# Mutating a minibinder against a PBP domain-containing protein

The target is a PBP domain-containing protein from Gammaproteobacteria.

Target sequence: MRHLAARVLLSLCLVSVLGWSGHEPASAQEPGAQDIVVIAHPDVTVRHMDRDSLRAIFAMRQRAWPDGQSAQVFVLPNDNSIHATFVKEWLSVYPHQLQLAWDRMVFSGTGQAPHRVRTQQQMLVEVASTAGSIGYIAREYLDERVQVITME

Starting binder sequence: SGRSQRDLQRLYEDYVRAYQNGEDEDDLRRLYRRLLRIIDRYRDNRDFRRLRRRLRRAYDNGDLTYDTLYDFMEEFAELLQKLREEERRRRQ

Folding the sequences together gives this model.
Amino acid sequence: MRHLAARVLLSLCLVSVLGWSGHEPASAQEPGAQDIVVIAHPDVTVRHMDRDSLRAIFAMRQRAWPDGQSAQVFVLPNDNSIHATFVKEWLSVYPHQLQLAWDRMVFSGTGQAPHRVRTQQQMLVEVASTAGSIGYIAREYLDERVQVITME
Amino acid sequence: SGRSQRDLQRLYEDYVRAYQNGEDEDDLRRLYRRLLRIIDRYRDNRDFRRLRRRLRRAYDNGDLTYDTLYDFMEEFAELLQKLREEERRRRQ
């Protein structure tokens, strides 16, 4: 499918699904199978984040960690199911809303989009090798090269 | 440089509206012409000349779509950022 169709997809179908989001239809894509973890480079000193802080970091509104280190944000493609689940469940926003927020910053010149990776394997490699970085993967991809940030 | 950034922002806003309103071909043509005019301000720069050439080729060949126009807008934004960064370094 075309990039924009995946990026700016009107939530007509998603709105219908969200009308059922407190119900099993919202989890029908892979019910109970997606156990997503937020991962960070070992040099990131933050171990726990609340939802508002995670949202500010991933929306690129906050560009630095509390200690001043630059935050390097990695995301999967908009049409990736892990991405959709992460954005909905961890950030409590729709994927297209997040994409629009990034676009507005990029095209107004007031901010940057996050780094894009194509696969969860690439996510792991990039986070493991990039100082100050944060991303997300399914738990089955987790290994010792990265640390887990928990939501509190 | 602020003018070009503001024009790009307005172009993006109009792009989103046109995309949501059914991806009309006349709107695509108008958006293409606007982007081309903004890029033309930078005709002395090799990267911008190459971007302009690729954009025109896509349009002339019938290969320009809303999805590919977005990619050209994004690439232009990246070149603008690069140019501003280079200018900042020279003033350092």

Every structure and binding effect described here, however plausible, is a computed prediction rather than a measurement.

## Alanine 77 to phenylalanine

The first variant changes the binder's alanine 77 to phenylalanine. In the starting design, our initial reference, Ala77 sits on helix 4 against the target's Phe107.

The model says this mutation greatly weakens the interface. It finds no convincing way to dock the variant, probably because a space that suits alanine's methyl group cannot hold a whole ring.

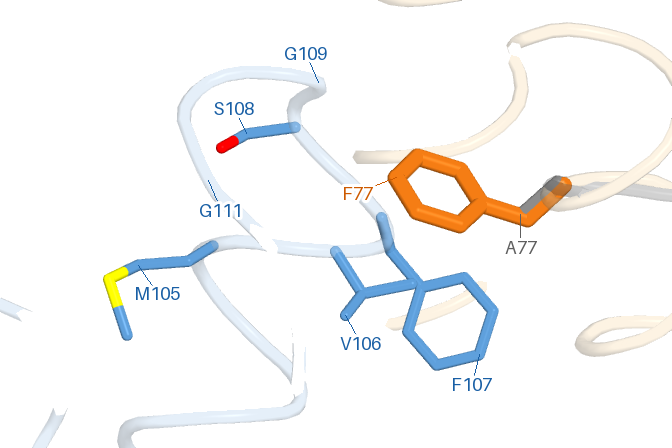
Alanine 77 to phenylalanine, overlaid on the reference pose near target Val106, Phe107 and Ser108, with the old side chain gray, the new one orange and target residues blue. Dashes in these pictures mark polar contacts in a single prediction; the discussion ignores those that don't recur across predictions.

## Tyrosine 12 to arginine

Tyr12, on binder helix 1, hydrogen-bonds to the target's Asp103 and rests against both that residue and Phe107. This variant changes it to arginine.

The result is probably a much worse binder, with no reliable placement on the target. Arginine could in principle pair with Asp103, but a flexible, charged chain seems a poor substitute for a ring beside Phe107.

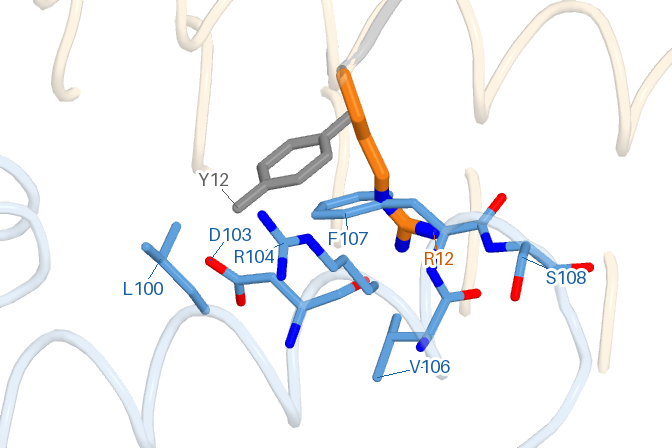
Tyrosine 12 to arginine, overlaid on the reference pose near target Asp103, Arg104 and Phe107.

## Tyrosine 19 to arginine

Farther along helix 1, Tyr19 touches Leu4, near the target's N-terminus.

Changing tyrosine 19 to arginine is a predicted gain for binding. Arg19 makes no consistent contact with the target, but the binder settles into a different position. Its Glu13 now forms a salt bridge with target Arg104, and its Val16 meets target Leu100. The benefit looks indirect: giving up Leu4 may let helix 1 sit better against the target helix bearing those residues. This variant becomes the reference.

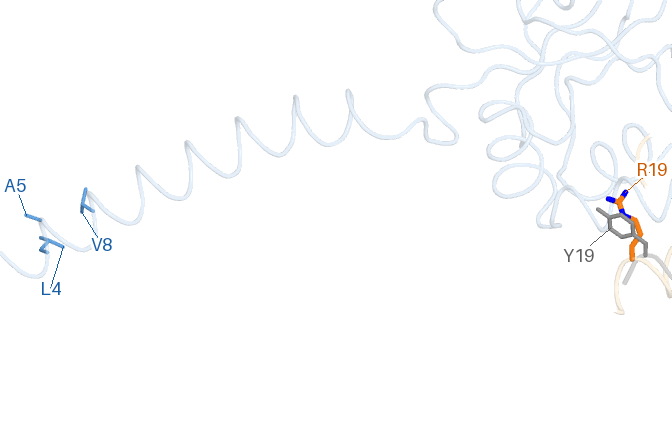
Tyrosine 19 to arginine, with target Leu4, Ala5 and Val8.

## Glutamine 5 to arginine

Near the start of binder helix 1, Gln5 hydrogen-bonds to the backbone of target Phe107 and lies against Ser108 and Gly109, where the target's helix gives way to a loop.

With arginine here, the binder is expected to hold the target far more loosely. Arg5 reaches only Gly109, and the salt bridge from binder Glu13 to target Arg104 disappears too. Glutamine's amide likely has the length and geometry to meet that backbone, which the longer arginine does not reproduce.

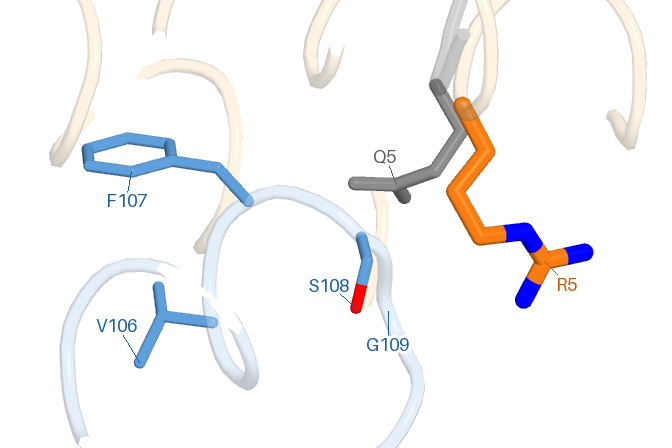
Glutamine 5 to arginine, with target Phe107, Ser108 and Gly109.

## Arginine 10 to glutamate

Arg10, also on binder helix 1, has no lasting contact with the target. Changing it to glutamate reverses its charge.

In the modelled complex, this variant binds about as favorably as the reference. Glu10 also stays clear of the target, which probably explains why either charge is tolerated. The reference keeps Arg10.

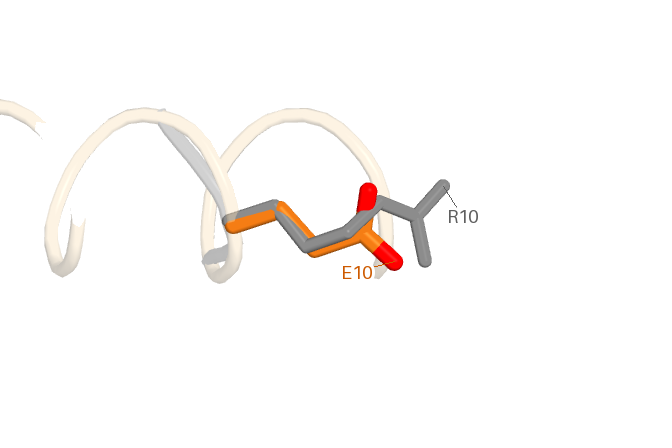
Arginine 10 to glutamate, with no target residue near enough to show.

## Arginine 84 to lysine

Arg84, on binder helix 4, only grazes the target's Gly109. Lysine keeps the positive charge on a slightly shorter side chain.

Set against the reference, this variant is a weaker predicted binder. Lys84 loses touch with the target, and the binder's Glu13 no longer pairs with target Arg104. Arginine may help steady the binder's orientation, though such a faint contact does not really explain the loss.

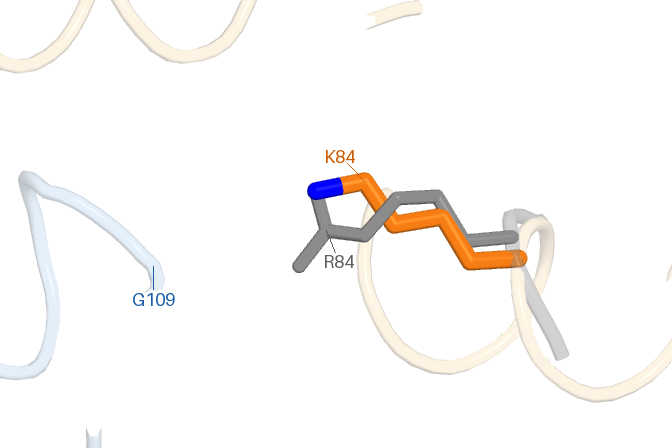
Arginine 84 to lysine, with target Gly109.

## Glutamate 13 to methionine

This variant changes glutamate 13, the binder's salt-bridge partner for target Arg104, to methionine.

According to the model, the interface is badly weakened, and no dependable complex emerges. Methionine is roughly as long as glutamate but uncharged, so the negative charge is probably what matters opposite Arg104.

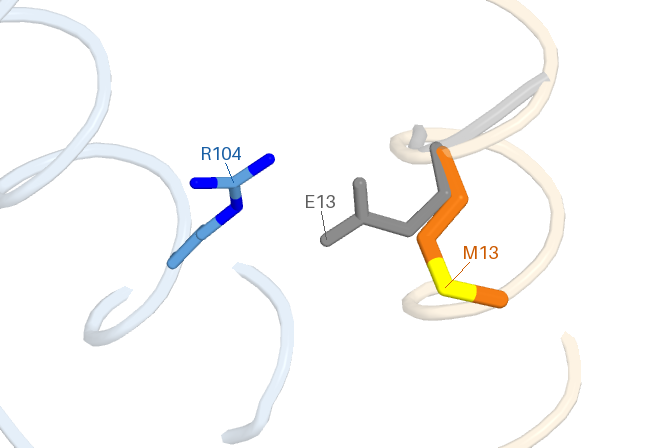
Glutamate 13 to methionine, overlaid on the reference pose beside target Arg104.

## Tyrosine 12 to lysine

Here the binder's Tyr12, with its hydrogen bond to target Asp103 and its ring against Phe107, becomes lysine.

This is likely a far poorer binder, and its position on the target is unresolved. As with arginine, offering Asp103 a positive charge apparently cannot make up for the missing ring and hydroxyl.

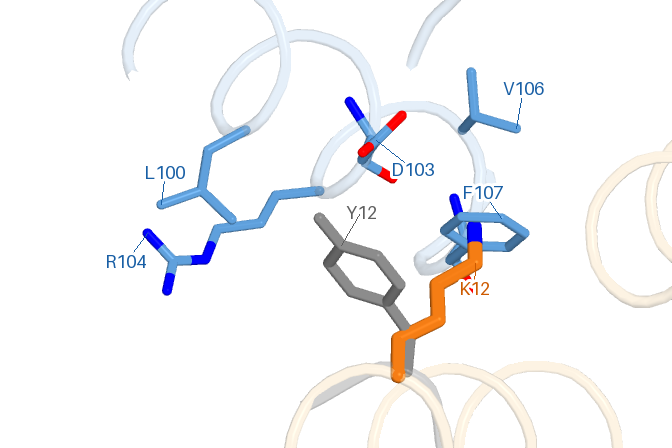
Tyrosine 12 to lysine, overlaid on the reference pose near target Leu100, Asp103 and Phe107.

## Tyrosine 12 to asparagine

Asparagine puts a short, neutral hydrogen-bonding group at the same position, where tyrosine engages target Asp103 and Phe107.

The mutation is a large computed loss for binding. Asn12 still touches Phe107 but misses Asp103, the binder moves, and its Glu13 separates from target Arg104. Asparagine seems too short to serve both of tyrosine's partners.

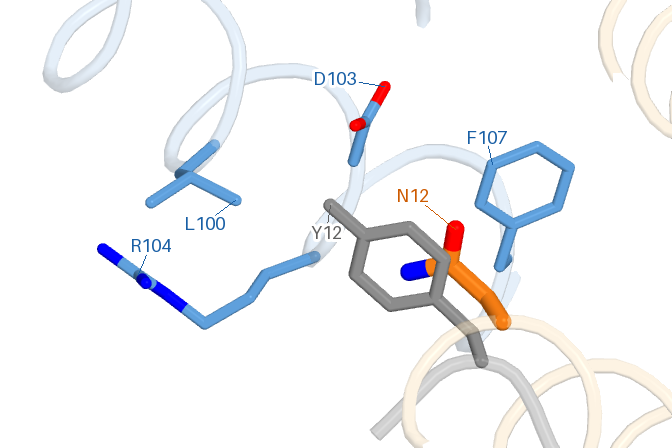
Tyrosine 12 to asparagine, with target Leu100, Asp103, Arg104 and Phe107.

## Arginine 84 to alanine

Changing the binder's arginine 84 to alanine removes both the charge and most of the side chain that brushes target Gly109.

The prediction is much looser binding. Ala84 does not reach the target, and two binder contacts elsewhere go as well: Glu13 with target Arg104, and Val16 with target Leu100. Since lysine costs less, length or charge may help preserve the binding arrangement, although the local contacts leave the mechanism unclear.

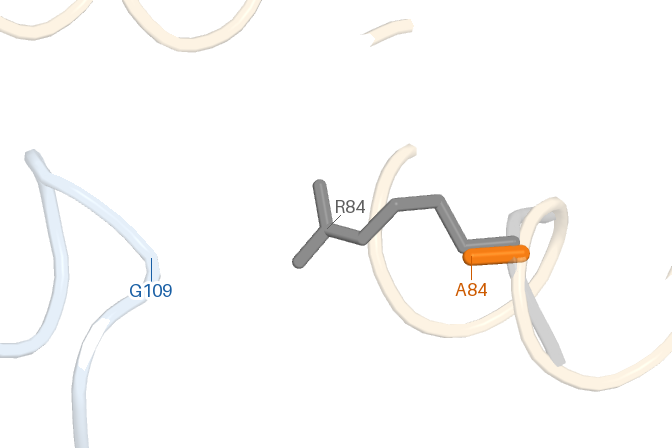
Arginine 84 to alanine, with target Gly109.

## Tyrosine 70 to asparagine

From binder helix 4, Tyr70 mirrors Tyr12, hydrogen-bonding to target Asp103 while leaning on it and on Phe107. This variant changes it to asparagine.

Modelled with the target, it binds far less favorably than the reference and adopts no trustworthy orientation. A short amide presumably cannot cover Phe107 and reach Asp103 as tyrosine does.

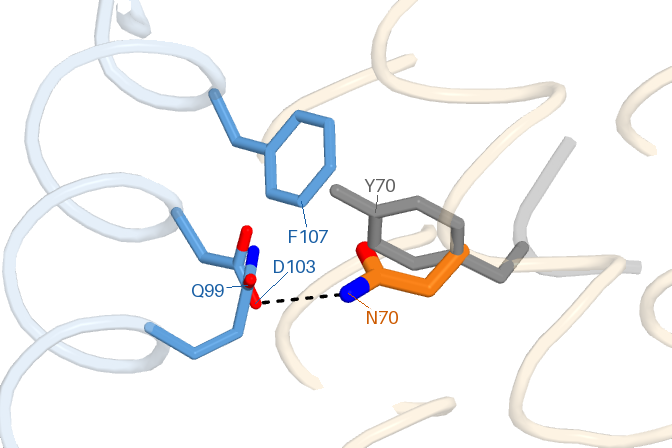
Tyrosine 70 to asparagine, overlaid on the reference pose near target Gln99, Asp103 and Phe107.

## Glutamine 9 to arginine

Gln9, on binder helix 1, sits against the target's Ser108.

Next to the reference, the glutamine 9 to arginine variant is expected to be a weaker binder. Arg9 still meets Ser108, but the binder is displaced, and its Glu13 and Val16 lose their respective target partners, Arg104 and Leu100. The extra bulk, or a positive charge not far from Arg104, may push helix 1 out of place.

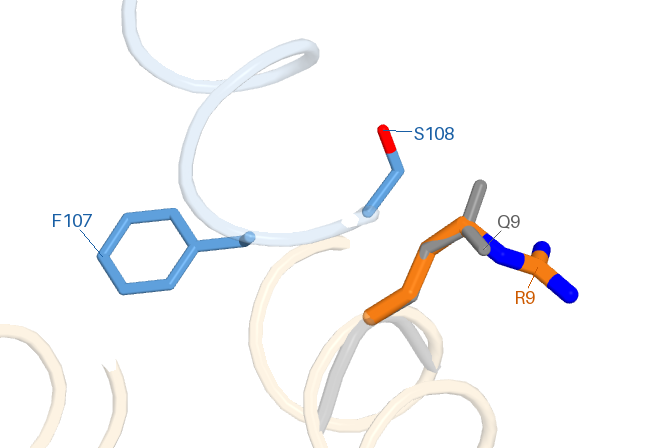
Glutamine 9 to arginine, with the old binder overlaid on the new pose near target Phe107 and Ser108.

## Tyrosine 12 to threonine

The binder's Tyr12 offers a hydroxyl to target Asp103 and a ring to Phe107. Changing it to threonine keeps a hydroxyl, on a small, branched side chain.

The model reports a much weaker interface and cannot place the binder with any certainty. Threonine's hydroxyl probably sits too near the backbone to reach Asp103. Like arginine, lysine and asparagine, it also lacks the ring that seems to matter here.

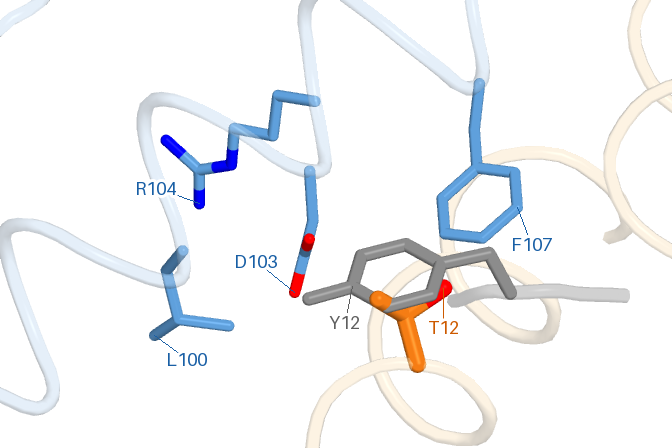
Tyrosine 12 to threonine, with target Leu100, Asp103, Arg104 and Phe107.

## Leucine 8 to histidine

Leu8, on binder helix 1, makes a hydrophobic contact with the target's Phe107.

Changing leucine 8 to histidine probably makes a far worse binder, with no well-defined bound structure. Histidine is flat and more polar, and likely fits poorly in the greasy space that leucine fills.

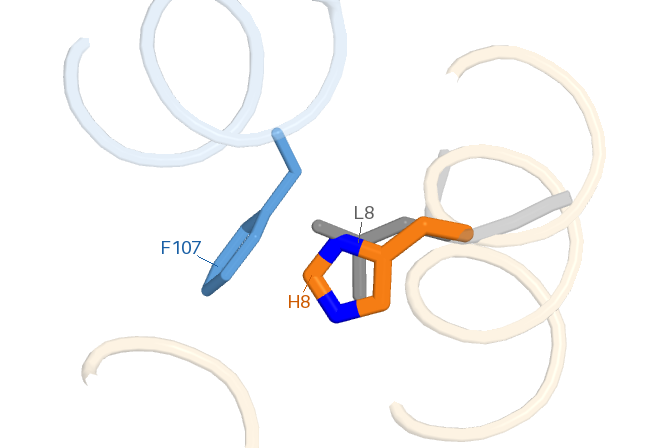
Leucine 8 to histidine, overlaid on the reference pose beside target Phe107.

## Glutamate 74 to tyrosine

Glu74, on binder helix 4, has only marginal contact with the target's Phe107.

Changing glutamate 74 to tyrosine is a computed gain for binding. Tyr74 lies against both Phe107 and the target's Val106. A ring plausibly suits these nonpolar neighbors better than a charged carboxylate does, and it widens the hydrophobic patch the binder covers. This variant becomes the reference.

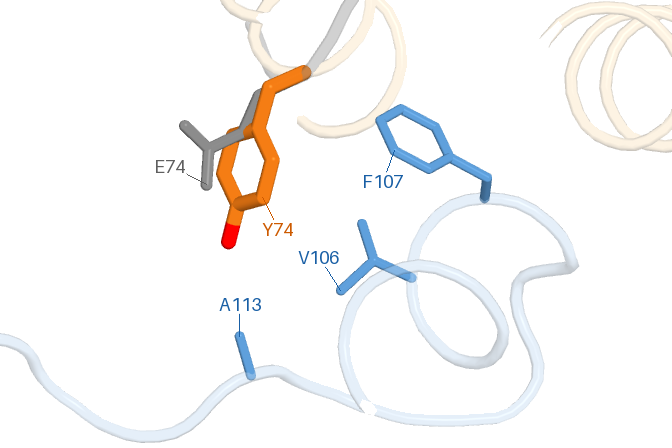
Glutamate 74 to tyrosine, with target Val106, Phe107 and Ala113.

## What this target wants from a binder

The best design carries two mutations, tyrosine 19 to arginine and glutamate 74 to tyrosine. It is predicted to bind far better than the starting design, through a confidently modelled interface.

Final binder sequence: SGRSQRDLQRLYEDYVRARQNGEDEDDLRRLYRRLLRIIDRYRDNRDFRRLRRRLRRAYDNGDLTYDTLYDFMYEFAELLQKLREEERRRRQ

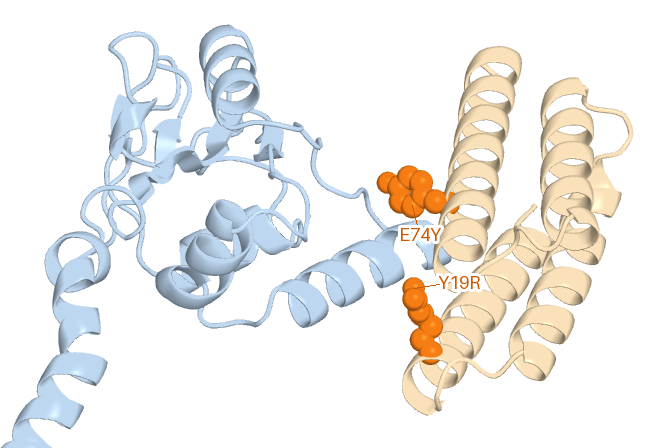
The final complex, with the target pale blue, the binder pale orange and the mutated side chains as orange spheres.

The predictions favor enclosing the target's Phe107 between binder helices 1 and 4, using Leu8, Tyr12, Tyr70, Met73, Tyr74 and Ala77. Position 8 appears to want an aliphatic side chain, position 77 a small one, and position 74 a ring that also reaches target Val106. Tyrosine is favored at 12 and 70, where it covers Phe107 while hydrogen-bonding to target Asp103.

Around that core, the predictions favor glutamine at binder position 5 for the Phe107 backbone, glutamine at 9 beside target Ser108, a negative charge at 13 opposite target Arg104, and nonpolar Val16 against target Leu100. Arginine is preferred at binder positions 19 and 84, apparently for indirect reasons, while position 10 accepts either charge.

They disfavor bulk at 77, histidine at 8, arginine at 5 or 9, and trading the tyrosines at 12 and 70 for non-aromatic side chains. Several weaker predicted binders also lose the salt bridge from binder Glu13 to target Arg104 without a mutation at that position, so it is worth checking after any change.